# Minibinder mutations against a Pseudomonas YHS domain-containing protein

The target was a YHS domain-containing protein from Pseudomonas.

Target sequence: MSRTHTLLRTAQVLLVGAFLFCSQVQAATPAIGGYSPVSYFTKNKAELGSEKFQAEYKDQTYYLTSPEQVALFNGNPAHYVPHYGAFCAFSLTEGKKMAIDPTNFKVVGSMLLLFHKSAELDGRSKWNQSGDQQALLKKADAGFKLLEF

Starting binder sequence: GVEDLSAEEKRELEEEMRELAELVIRSRAAGDNEASVVRFGEIMDEFGITVEELKDLLEVFMPEAQ

All structures and outcomes described here were computed, and none was measured in an experiment.

## F40Y+L58G

The F40Y+L58G candidate ranked far lower than the starting design. Binder Phe40, in helix 2, had rested against target Ala142 and Leu146, and Leu58, in helix 3, against the target's terminal Phe149. The mutant could not be placed reliably. Either a hydroxyl at a nonpolar patch or a helix-weakening glycine could have been responsible.

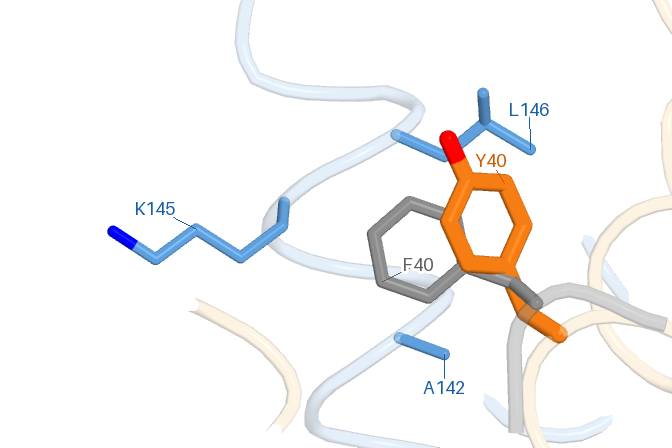
F40Y near target Ala142, Lys145 and Leu146, with the old side chain gray, the new one orange and target residues blue. In every panel, a dashed line is a polar contact in that particular model; the text follows the consensus of the predictions, so the two can differ.

## R28L+E52G

Predicted affinity fell sharply with R28L+E52G. Arg28, in binder helix 1, had lain against target Phe149, whereas Glu52, in helix 3, only grazed target Lys145. No dependable binding arrangement emerged, leaving it unclear whether the loss of arginine's reach or the new glycine mattered more.

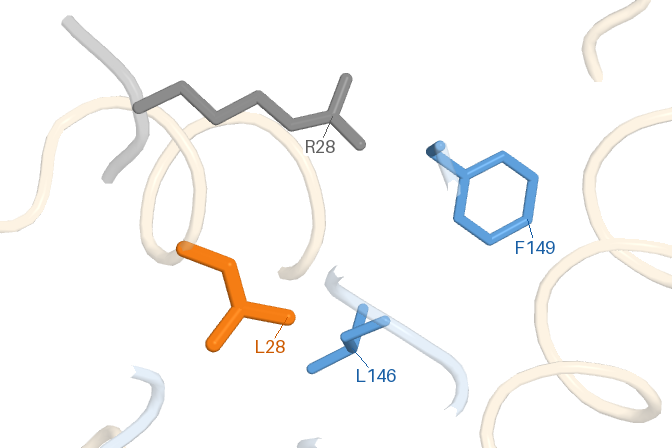
R28L overlaid on the earlier pose, beside target Leu146 and Phe149.

## E34R+L58A

E34R+L58A made a far poorer predicted binder. Glu34, in binder helix 2, had sat against the like-charged target Glu94, so arginine might have seemed a good match. However, alanine also shortened the binder side chain that met target Phe149. The complex was too uncertain to show whether the charge reversal had any merit.

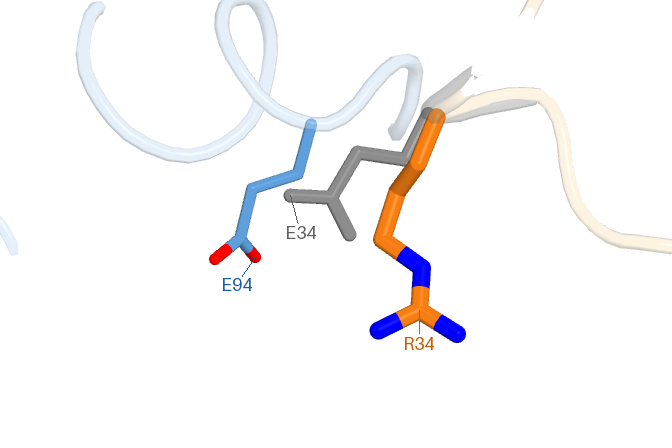
E34R overlaid on the earlier pose, beside target Glu94.

## E34P

On its own, E34P underperformed badly in silico. It removed the negative charge next to target Glu94, but the binder no longer had a well-defined position. Proline lacks a backbone NH and restricts backbone geometry, so it may have disturbed this part of helix 2.

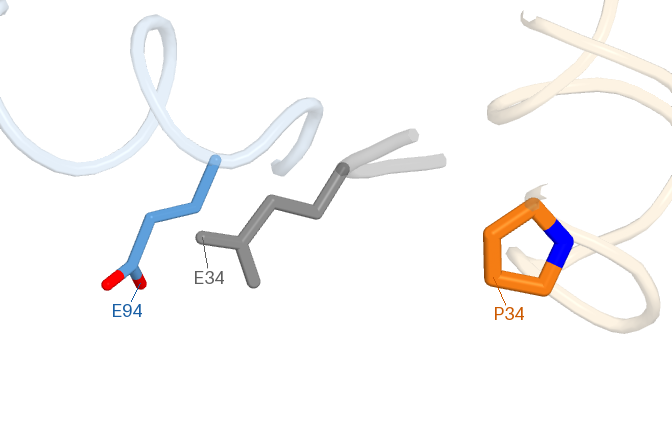
E34P near target Glu94, superimposed on the earlier pose.

## V51W

The V51W candidate ranked lower than the starting design. Val51, in binder helix 3, had nestled against Asp141 and Lys145, a turn apart on a target helix. Tryptophan gave no trustworthy placement, suggesting that its large ring system did not fit the space valine had occupied.

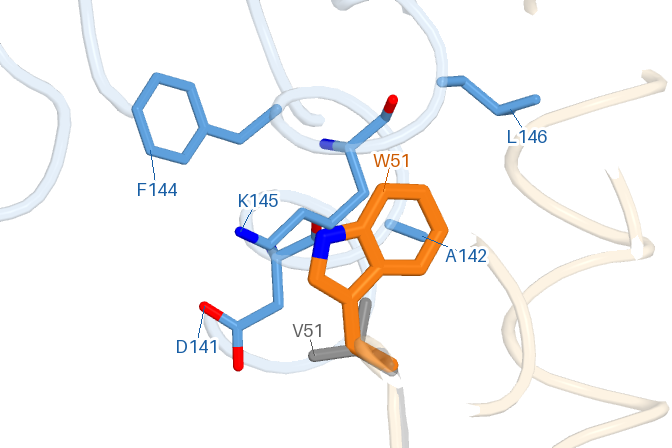
V51W overlaid on the earlier pose, near target Asp141, Ala142, Phe144, Lys145 and Leu146.

## V38D+F40M

Predicted affinity rose greatly with V38D+F40M, which became the best design so far. In binder helix 2, Val38 had lacked a consistent partner, but Asp38 formed a salt bridge with target Lys139. Met40 kept phenylalanine's contacts with target Ala142 and Leu146, perhaps fitting them more flexibly.

Elsewhere, binder Asn33 reached target Leu146, and binder Met44 and Asp45 settled against target Lys138, while binder Lys55 lost touch with Phe149. Both mutations were carried forward, with their individual shares of the gain unresolved.

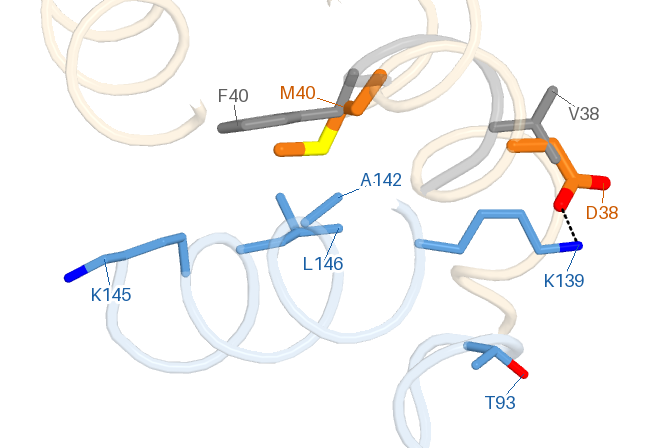
V38D+F40M with target Thr93, Lys139, Ala142, Lys145 and Leu146.

## M40V

M40V ranked far below the best design so far. Valine still touched target Ala142 and Leu146, and binder Lys55 regained Phe149. However, binder Asn33, Val37 and Met44 lost contact with target Leu146, Thr93 and Lys138, respectively. A short, branched side chain probably filled the site less well than methionine and altered how helix 2 sat.

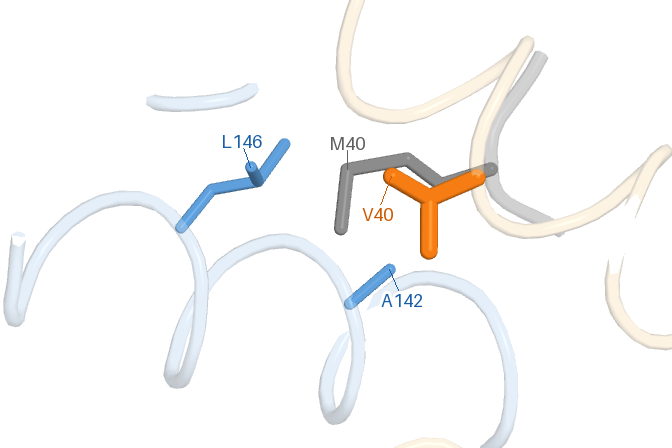
M40V beside target Ala142 and Leu146.

## E34F+V37H

The E34F+V37H candidate was a much poorer predicted binder. Binder Glu34 had leaned on target Glu94 and shared a backbone hydrogen bond with it, while Val37 had touched target Thr93, Lys139 and Gly143. The binder adopted a different pose in which neither new residue held a lasting contact. One or both rings may have been too bulky for this close approach.

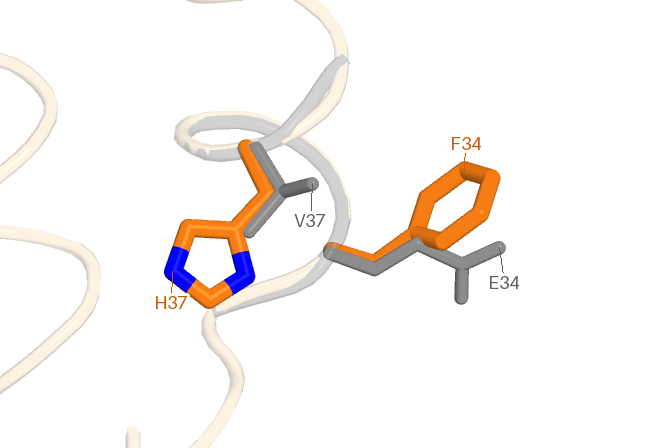
E34F+V37H with the old binder overlaid on the new pose, and no target residue near enough to draw.

## N33Y+E34V

N33Y+E34V outperformed the best design so far in silico and replaced it. Tyr33, in binder helix 2, gave up asparagine's hydrogen bond to the backbone of target Gly95, but kept contact with Gly95 and Leu146 and extended to Leu147. Val34 stayed against target Glu94 without the like charge, although the backbone hydrogen bond there disappeared. Binder Val37 also lost target Gly143.

Wider nonpolar coverage and relief of repulsion were both plausible contributors, and the two mutations were kept together.

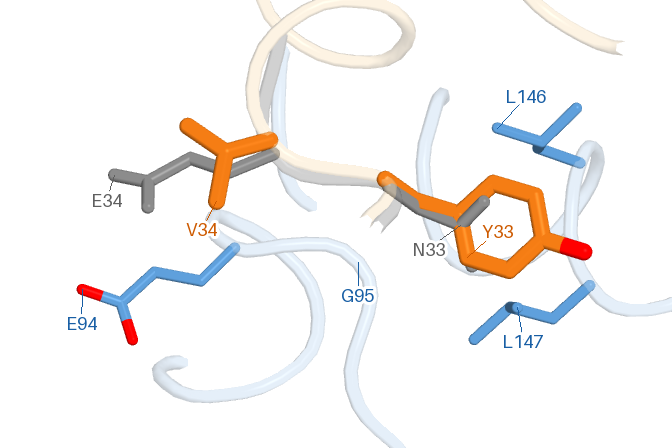
N33Y+E34V with target Glu94, Gly95, Leu146 and Leu147.

## V51Q+E59N

With V51Q+E59N, predicted affinity fell steeply. Both mutations lay in binder helix 3, where Val51 had met target Asp141 and Lys145, and Glu59 had met Phe149. The candidate had no reliable docked position. Longer, polar glutamine may have fitted poorly, or shorter asparagine may have missed the aromatic ring.

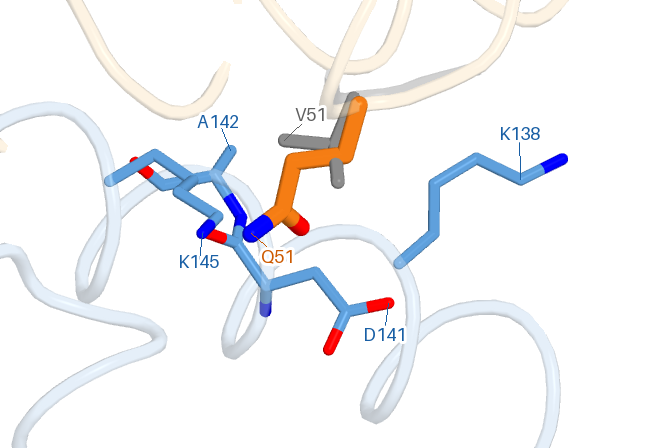
V51Q overlaid on the earlier pose, near target Lys138, Asp141, Ala142 and Lys145.

## E52D+L58F

E52D+L58F ranked lower than the best design so far. Binder Asp52 turned a glancing contact with target Lys145 into a salt bridge. Phe58, however, did not maintain leucine's contact with target Phe149, and binder Glu59 lost that residue too. The added charge pair apparently could not make up for poorer packing around the target's terminal ring.

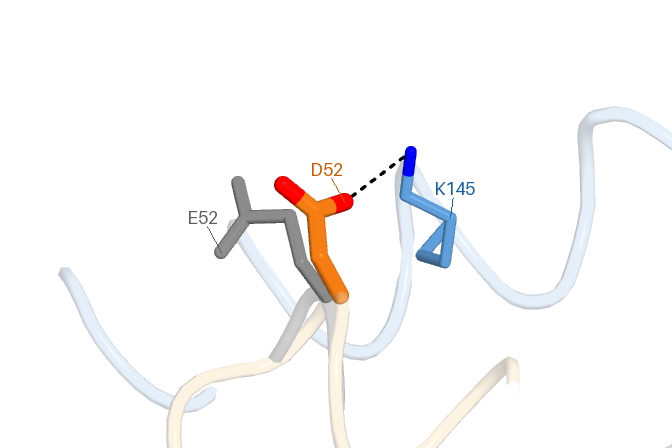
E52D beside target Lys145.

## Y33H

The single mutation Y33H gave a far poorer predicted binder. Histidine still lay against target Gly95 and Leu146 but no longer reached Leu147. This suggested that tyrosine's larger, more hydrophobic ring mattered for covering the leucine pair, and that aromatic character alone was not enough.

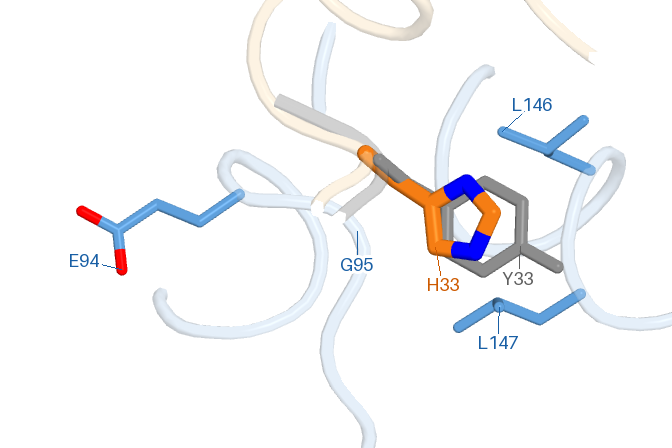
Y33H with target Glu94, Gly95, Leu146 and Leu147.

## D45V+L58V

D45V+L58V underperformed by a wide margin in silico. Binder Asp45, in helix 2, had formed a salt bridge with target Lys138, which valine cannot do. The other valine shortened the binder's reach toward target Phe149. With no credible placement for the mutant, the two effects could not be separated.

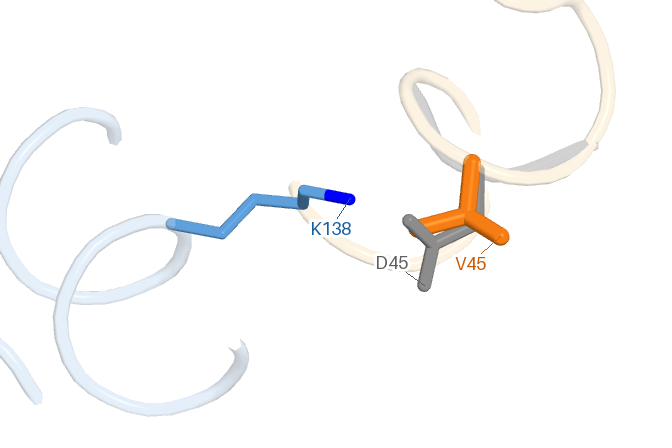
D45V superimposed on the earlier pose, beside target Lys138.

## D45N+K55R

Predicted affinity was essentially unchanged by D45N+K55R, and the pair was not adopted. Binder Asn45 stayed against target Lys138, with a hydrogen bond replacing the salt bridge. In helix 3, Arg55 kept the contacts that lysine by then made with target Lys145 and Phe149, and added a salt bridge to Glu148. Both mutations may have been neutral, or a loss and a gain may have canceled.

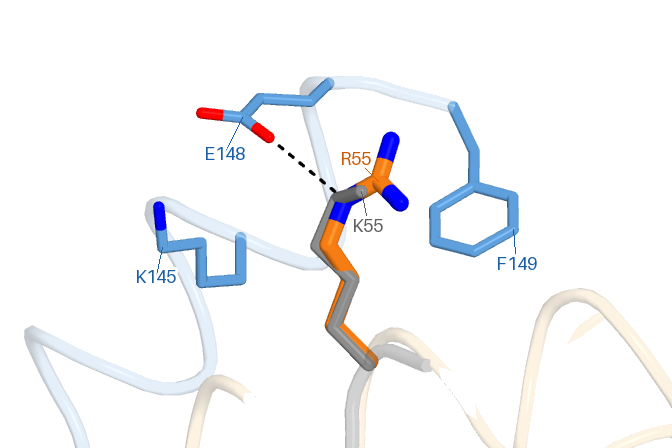
K55R with target Lys145, Glu148 and Phe149.

## M40L+E59Q

The M40L+E59Q candidate ranked far lower than the best design so far. Binder Leu40 still met target Ala142 and Leu146, and Gln59 still met Phe149. Binder Arg28 even gained a hydrogen bond to the Phe149 backbone, and binder Lys55 a salt bridge to target Glu148. These contacts did not explain the drop. Leucine's branching may have fitted poorly, as suspected for valine, but E59Q could also have been responsible.

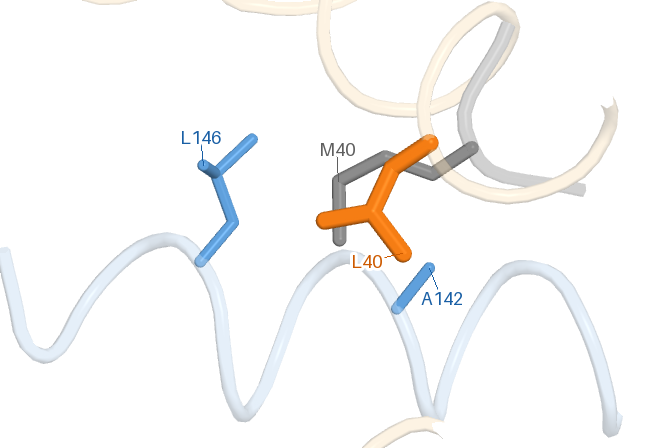
M40L beside target Ala142 and Leu146.

## V51D

V51D was a much poorer predicted binder. Aspartate retained valine's contacts and formed a salt bridge with target Lys145, while binder Lys55 paired with target Glu148. It also brought a negative charge close to target Asp141. That repulsion, along with the cost of shielding a carboxylate from water, probably outweighed the new charge pairs.

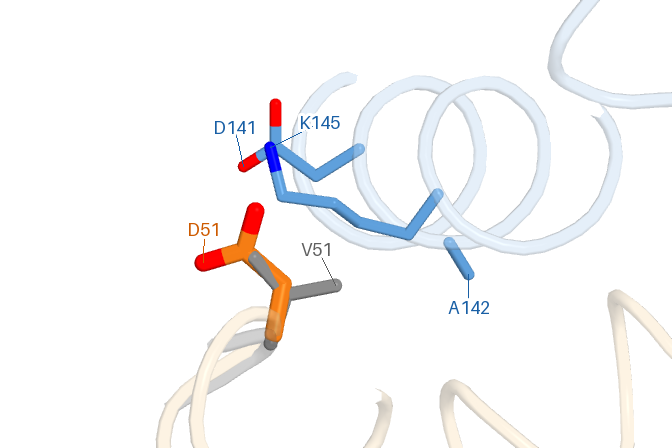
V51D with target Asp141, Ala142 and Lys145.

## G41V

G41V raised predicted affinity greatly and became the best design so far. Gly41, in binder helix 2, had made no persistent target contact, whereas valine rested against target Lys138 and Lys139. It probably filled a gap beside the nonpolar stems of these lysines, and replacing glycine may also have steadied the helix.

Binder Val37 lost target Thr93, and binder Met44 and Asp45 no longer packed against Lys138, although the Asp45 salt bridge survived. Binder Lys55 paired with target Glu148, but that bridge had also appeared in poorer candidates and was unlikely to explain the gain.

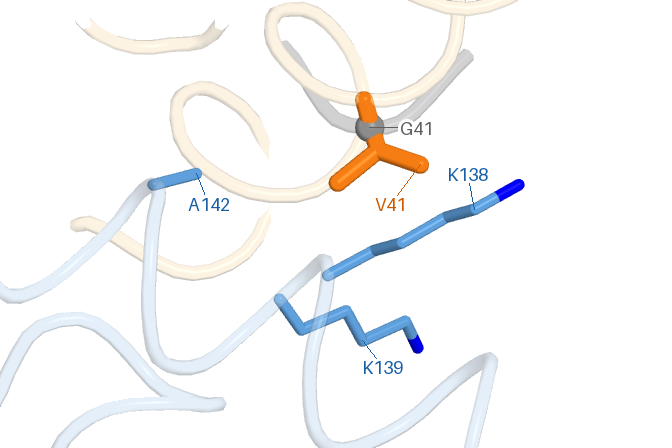
G41V with target Lys138, Lys139 and Ala142.

## The resulting design

The best design overall carried N33Y+E34V+V38D+F40M+G41V, all in helix 2. It ranked far higher than the starting design, and its interface was predicted with confidence.

Final binder sequence: GVEDLSAEEKRELEEEMRELAELVIRSRAAGDYVASVDRMVEIMDEFGITVEELKDLLEVFMPEAQ

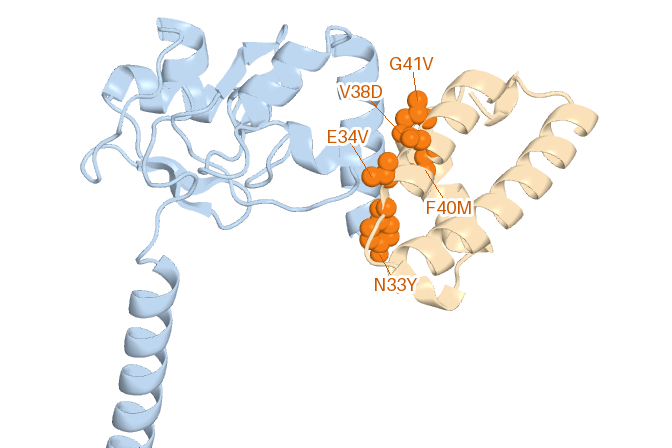
The final complex, with the target pale blue, the binder pale orange and side chains that differ from the start as orange spheres.

## What the predictions favored against this target

The predictions favored close nonpolar packing along the target helix from Lys138 to Glu148 and at the neighboring Glu94 and Gly95. On the binder, this meant a large ring at 33, where tyrosine covered target Gly95, Leu146 and Leu147, and flexible methionine at 40, over Ala142 and Leu146. Compact valines suited position 41, against the lysine stems, and position 51, between Asp141 and Lys145. Binder Val34 met target Glu94, Val37 met Lys139, and Val24 added to the coverage of Leu146.

Salt bridges complemented this packing: binder Asp38 with target Lys139, Asp45 with Lys138, and Lys55 with Glu148. Asn45 and Arg55 were tolerated together. Target Phe149 was surrounded by binder Lys55, Leu58, Glu59 and Ala65. Every candidate that replaced Leu58 ranked lower, although each also carried another mutation.

The clearest things to avoid were histidine at binder position 33, proline at 34, valine at 40, and tryptophan or aspartate at 51. Rings at 34 and 37 and new glycines in helix 3 were also disfavored, though only tested in pairs. An extra salt bridge did not improve predicted binding when it came with lost packing or a nearby like charge.